Scientist: The target is an MmcQ-like protein, with this sequence: MSDPDITALCAALPGASCSQPFGPEADVWKLAGKIFAIVSTMGGGVSVKCRDTETAHLLIEMGRATPAPYLPRGGWVRIMPGTMPPDELAERIATSYAVIRASLPKRLRDQTLA

The starting minibinder is: MSAEEALKKLEELEKKPSLSHPQIQDAYQLVVKILKEEGKKLPPKEAKDLKDGFYDAIQEADNPKEVISVAKKYIKEFMKLKKNQ

Colleague: Every structure and binding outcome here is predicted from a model of the interface, not measured.

Scientist: What happens with Q59->R, in the binder's third helix?

Colleague: Computed binding goes down. Q59 rests against the target's I35 and L71, and its backbone hydrogen-bonds to the target's K30. With arginine, the binder cannot be placed reliably, so its contacts are unknown. A positive charge may be unwelcome so near the target's R73. The starting sequence remains the working design.

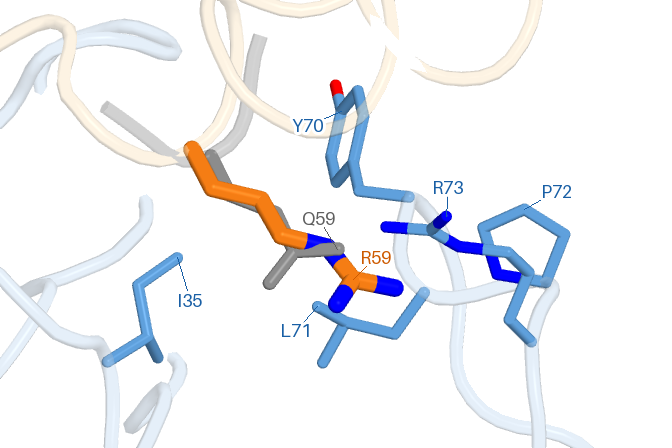
Binder mutation Q59->R, with the old side chain gray, the new one orange, and target residues I35, Y70, L71, P72 and R73 blue. The close-ups each come from a single predicted structure, whose polar contacts are dashed; some don't hold up in repeat predictions, and the text doesn't count them.

Scientist: And Q59->E at the same position?

Colleague: Computed binding goes up sharply, and this variant becomes the working design. Glutamate keeps glutamine's contacts and adds a salt bridge to the target's R73. Elsewhere, binder D62 gains a hydrogen bond to target S19, while binder H21 loses contact with target E25. The likely benefit is a complementary charge on a side chain of nearly the same shape.

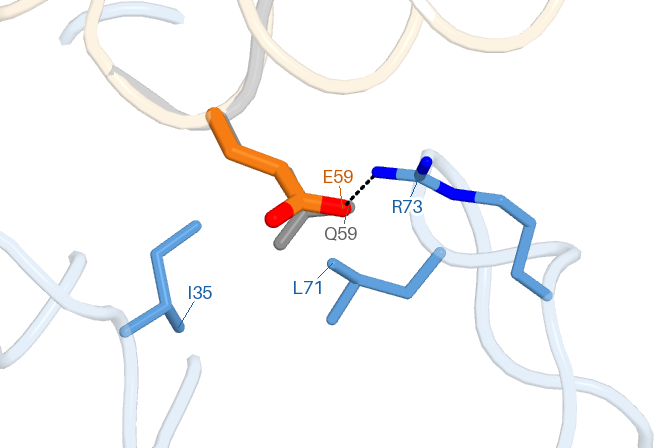
Binder mutation Q59->E, with target residues I35, L71 and R73.

Scientist: What does E59->L do?

Colleague: It sends computed binding far down. Leucine still lies against the target's I35 and L71 and keeps the backbone hydrogen bond, but it cannot form the salt bridge. Binder I58 also loses contact with target F22. Taken together, the variants at 59 suggest that negative charge matters more here than extra hydrophobic surface. E59 stays.

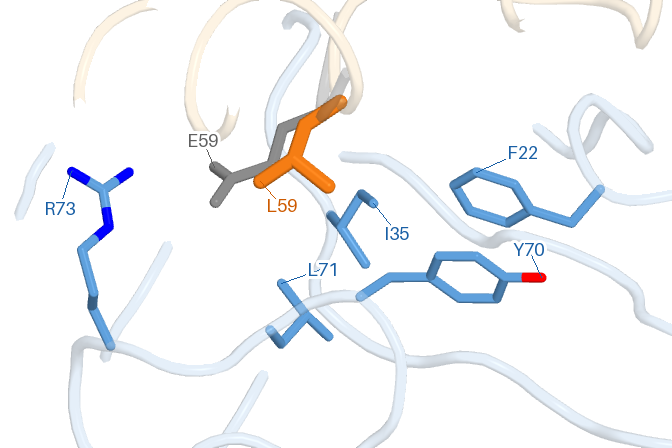
Binder mutation E59->L, with target residues F22, I35, Y70, L71 and R73.

Scientist: How about Q25->S, in the binder's second helix?

Colleague: Computed binding is about the same. Glutamine only grazes the target's Y70, and so does the shorter serine, so there seems to be little to lose in this design. The working design keeps Q25.

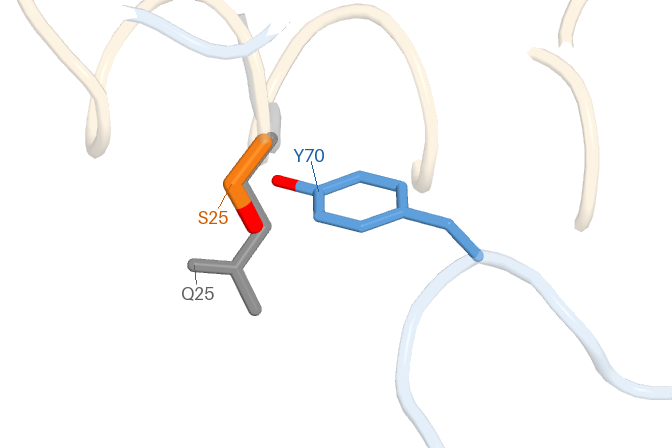
Binder mutation Q25->S beside target residue Y70.

Scientist: Back in the third helix, what comes of I58->T?

Colleague: Computed binding goes down a long way. I58 sits against the aromatic ring of the target's F22. Threonine keeps that contact, but it is smaller and carries a hydroxyl, which probably makes it a poorer partner for a nonpolar ring. The mutation is dropped.

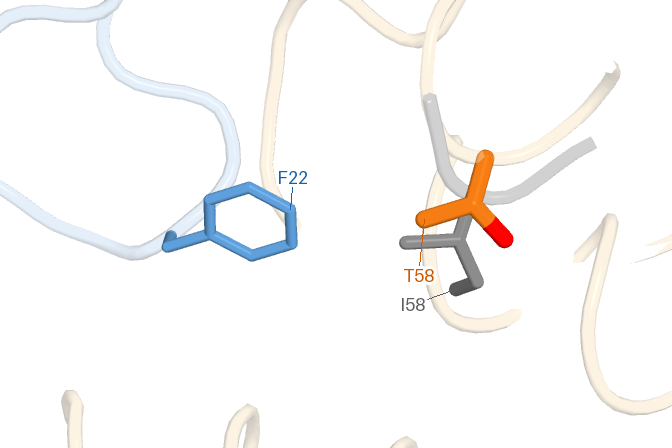
Binder mutation I58->T beside target residue F22.

Scientist: And I58->M?

Colleague: Computed binding goes down steeply here too. Methionine is hydrophobic, yet it only brushes the target's F22. Binder H21 regains contact with target E25, which does not make up the difference. The position seems to need both the nonpolar character and the branched shape of isoleucine, which is retained.

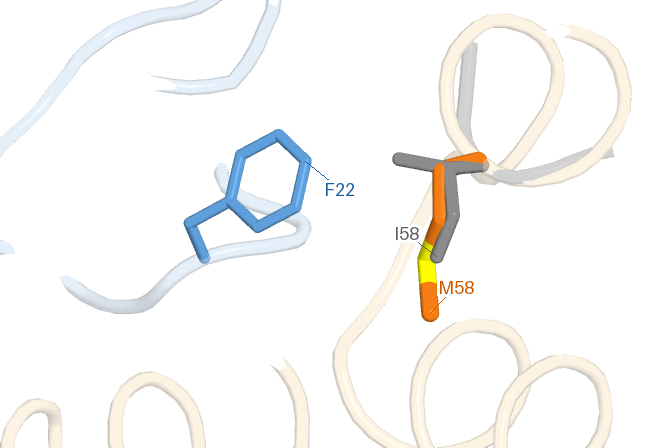
Binder mutation I58->M beside target residue F22.

Scientist: What is the result of Y55->W in the same helix?

Colleague: Computed binding goes far down. Y55 lies against the target's P72 and R73, where a flat ring suits both the proline and the long arginine side chain. The tryptophan variant has no dependable predicted arrangement, so a poor fit of the larger ring is only a guess. Y55 is kept.

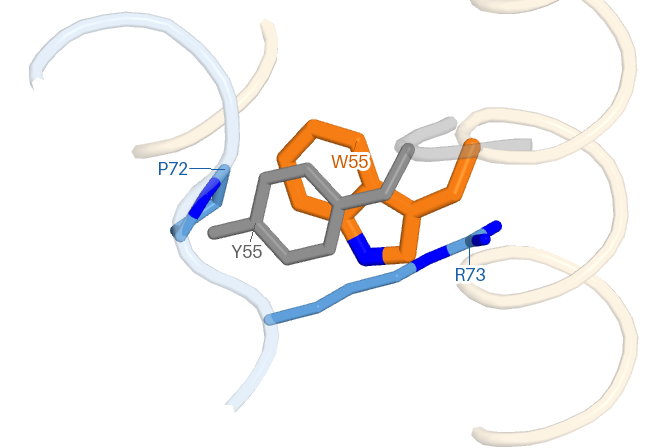
Binder mutation Y55->W, with target residues P72 and R73.

Scientist: What about Y28->W, in the second helix?

Colleague: That takes computed binding down heavily. Binder Y28 makes an aromatic contact with target Y70. With tryptophan, the model cannot settle on how the proteins meet. The extra bulk may be hard to accommodate, though there are no trustworthy new contacts to show it. Tyrosine stays.

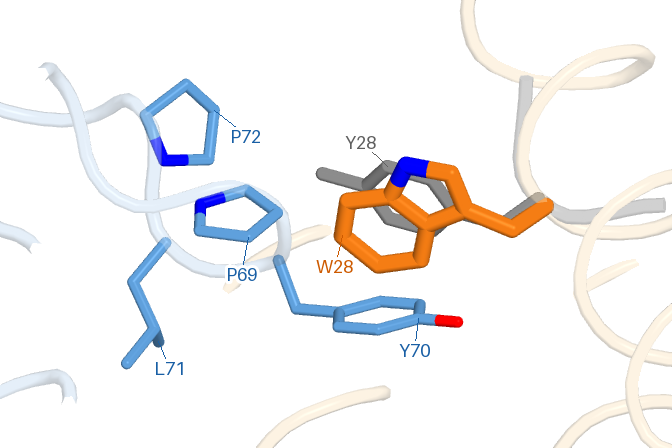
Binder mutation Y28->W, with target residues P69, Y70, L71 and P72.

Scientist: How does D52->L, in the third helix, fare?

Colleague: Computed binding goes down by a large margin. D52 forms a salt bridge with the target's R73, which leucine hardly reaches. Binder Y55 also loses contact with that arginine, and binder E59 with target L71. New hydrogen bonds, from binder Y28 and E59 to the backbones of target Y70 and I35 respectively, do not compensate. The acid probably helps hold the arginine against the helix, and D52 is retained.

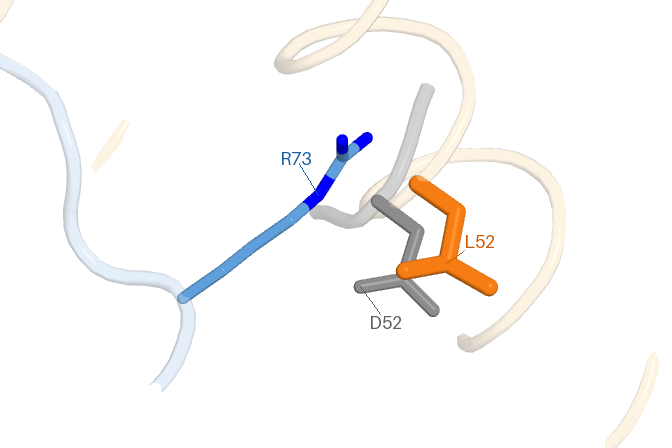
Binder mutation D52->L beside target residue R73.

Scientist: What does I24->L do in the second helix?

Colleague: Computed binding goes down. Both isomers contact the target's F22, but the surroundings shift. Binder H21 and Y28 gain contacts with target E25 and F22, respectively. Binder E59 gains a hydrogen bond to the backbone of target I35, but loses its contact with target L71 and its salt bridge to R73. Those losses may outweigh the gains, and I24 stays.

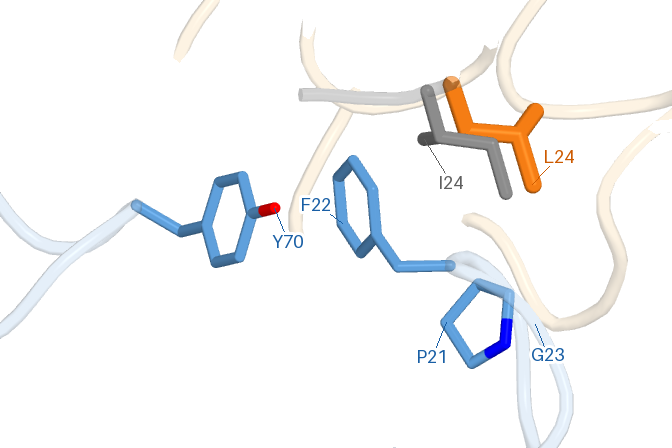
Binder mutation I24->L, with target residues P21, F22, G23 and Y70.

Scientist: And I24->V?

Colleague: With valine, computed binding also goes down. It still touches the target's F22 and nothing changes elsewhere, so the contacts do not explain the result. Since valine is shorter and leucine branches differently, isoleucine may simply fill this space best. The working design is unchanged.

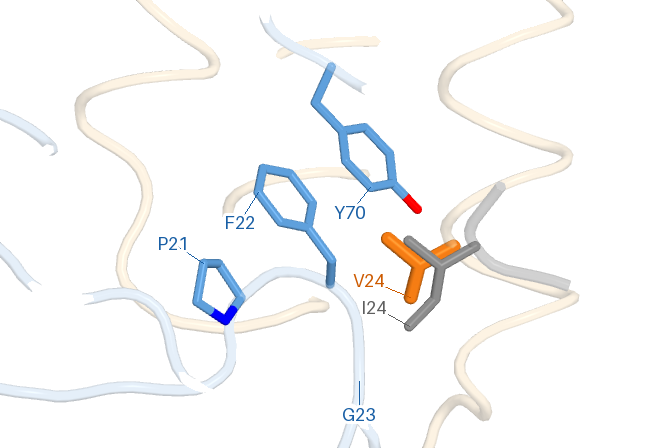
Binder mutation I24->V, with target residues P21, F22, G23 and Y70.

Scientist: What about N63->W, in the loop before the binder's fourth helix?

Colleague: Computed binding goes down sharply. N63 only skims the target's Q20 and P21, and the tryptophan variant cannot be positioned with confidence. Such light contact does not account for the loss. Asparagine often supports turns and caps the start of a helix, so its role may be structural. It stays.

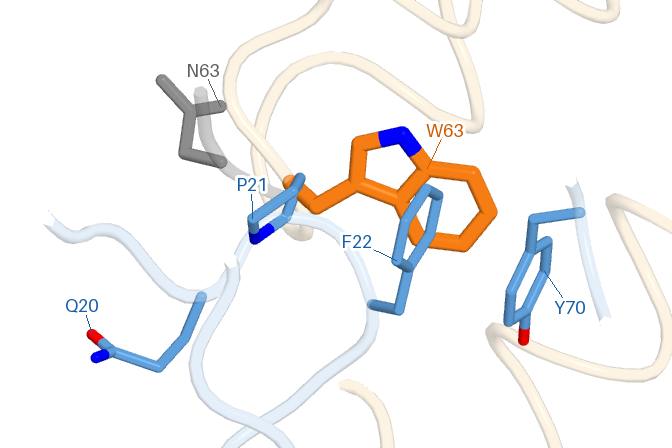
Binder mutation N63->W, with the variant laid onto the earlier design's pose beside target residues Q20, P21, F22 and Y70.

Scientist: What happens with H21->N, in the second helix?

Colleague: Computed binding goes up, and N21 joins E59 in the working design. Histidine was leaning on the target's Y70. Asparagine hydrogen-bonds to the backbone of target F22 and E25 and fits against target G23 and E25. The backbone of binder Q25 also gains a hydrogen bond to target Y70, while binder D62 loses its bond to target S19. A small amide appears well matched to the backbone of this target loop.

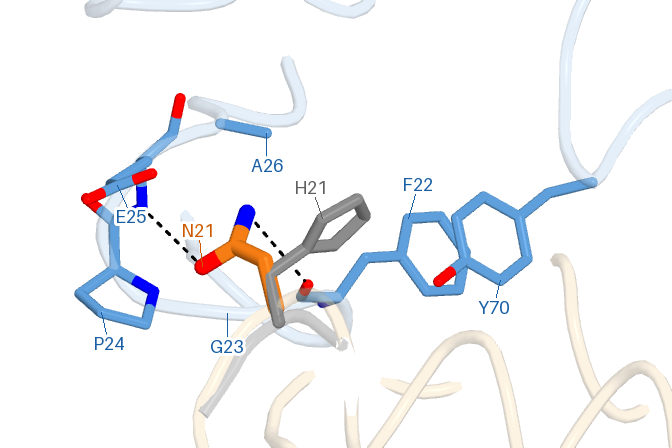
Binder mutation H21->N, with target residues F22, G23, P24, E25, A26 and Y70.

Scientist: On that design, what does the binder's Q25->M do?

Colleague: It drives computed binding far down. Q25 now hydrogen-bonds to target Y70 through both backbone and side chain, whereas methionine merely rests against it. Binder N21 loses its contact with target G23 and its bond to the E25 backbone, and binder D52 loses its salt bridge to target R73. Binder E59 and D62 do gain hydrogen bonds, to the target's I35 backbone and S19. Since serine was tolerated, albeit in an earlier design, the position seems to prefer a polar side chain. Q25 remains.

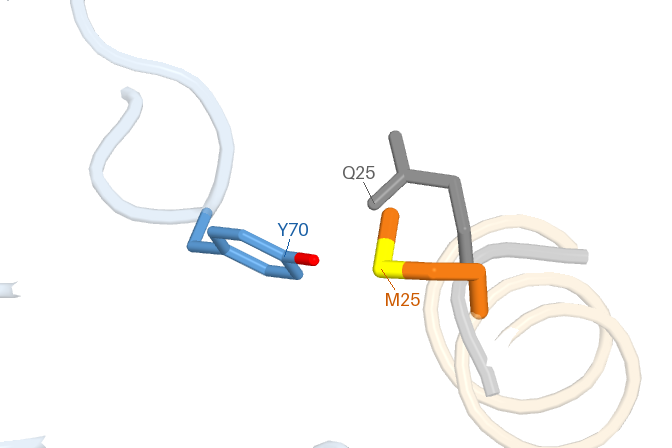
Binder mutation Q25->M beside target residue Y70.

Scientist: Returning to the binder's loop, how does N63->I turn out?

Colleague: Computed binding goes down greatly. Asparagine has only a glancing contact with the target's Q20 and P21, and the isoleucine variant yields no reliable complex to compare. Both hydrophobic replacements fare poorly, which fits a role for N63 in shaping the loop without proving it. N63 is kept.

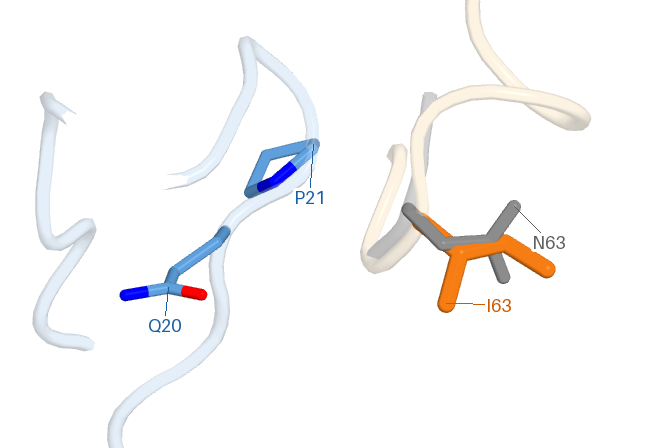
Binder mutation N63->I, with target residues Q20 and P21.

Scientist: What about V70->A, in the binder's fourth helix?

Colleague: Computed binding goes up, and the working design takes on A70. Neither valine nor alanine makes lasting contact with the target, so the effect looks indirect. Binder I58 gains contact with the target's Y70, while binder E59 loses contact with target I35. A smaller side chain may let the binder's helices settle differently, though the contacts do not establish that.

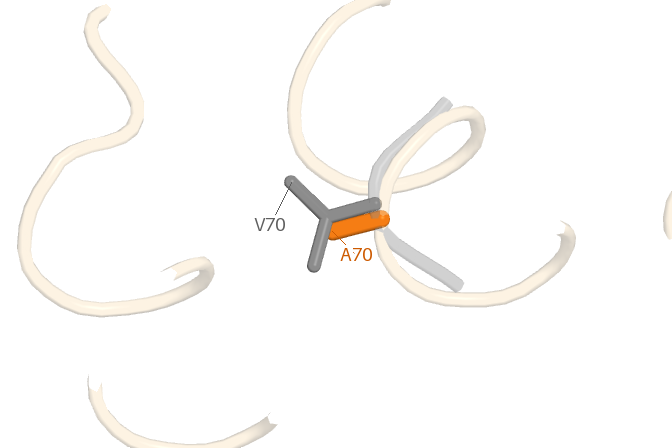
Binder mutation V70->A, with no target residue close enough to be drawn.

Scientist: And S2->N, near the binder's N-terminus?

Colleague: Computed binding holds roughly steady. Neither side chain at this loop position engages the target consistently, and exchanging one small polar residue for another probably disturbs little. S2 stays.

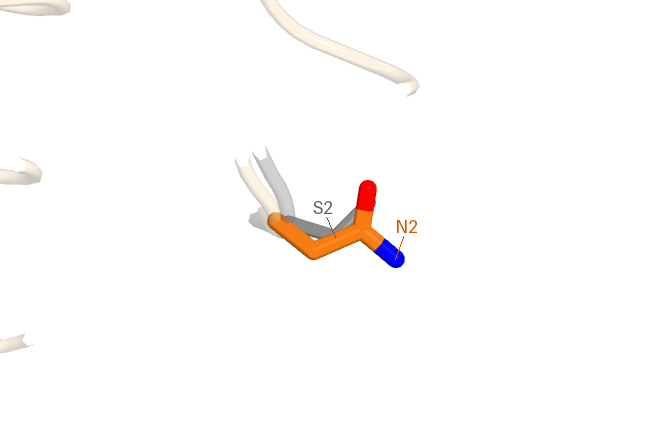
Binder mutation S2->N, with no target residue near enough to be shown.

Scientist: Which design comes out best overall?

Colleague: The one carrying Q59->E, H21->N and V70->A. Its computed binding is far above that of the start, and its interface is predicted with confidence. Its sequence is: MSAEEALKKLEELEKKPSLSNPQIQDAYQLVVKILKEEGKKLPPKEAKDLKDGFYDAIEEADNPKEVISAAKKYIKEFMKLKKNQ

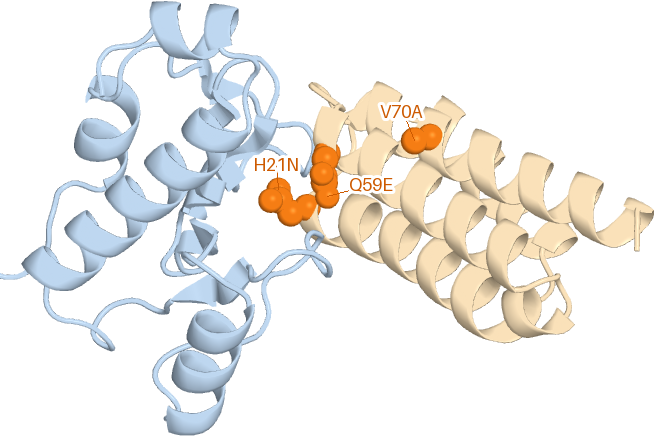
The whole final complex, with the target pale blue, the binder pale orange and the side chains that differ from the start as orange spheres.

Scientist: So what does this target want from a binder?

Colleague: The predictions favor acidic side chains around the target's R73, supplied by binder D52, D56 and E59, with binder Y55 lying against that arginine and the neighboring P72. The target's K30 is held by the backbone of binder E59, E60 and A61 and by a salt bridge from binder D62.

They also favor closely fitted nonpolar side chains. Binder I24, I58 and V67 surround target F22, binder P64 and V67 cover target P21, and binder Y28 and I58 meet target Y70. Polar residues suit binder positions 21 and 25, where asparagine bonds to the target's loop backbone and glutamine sits beside its Y70. The roles of binder D56, positions 60 to 62, P64 and V67 rest on modelled contacts alone, since no variant changes them.

Away from the main contacts, the predictions prefer asparagine at binder position 63 and alanine over valine at 70. They argue against leucine in place of the acids at 52 and 59, a positive charge at 59, tryptophan at 28 or 55, and hydrophobic replacements at 25 or 63. At 24 and 58, even similar substitutes for isoleucine bring computed binding down.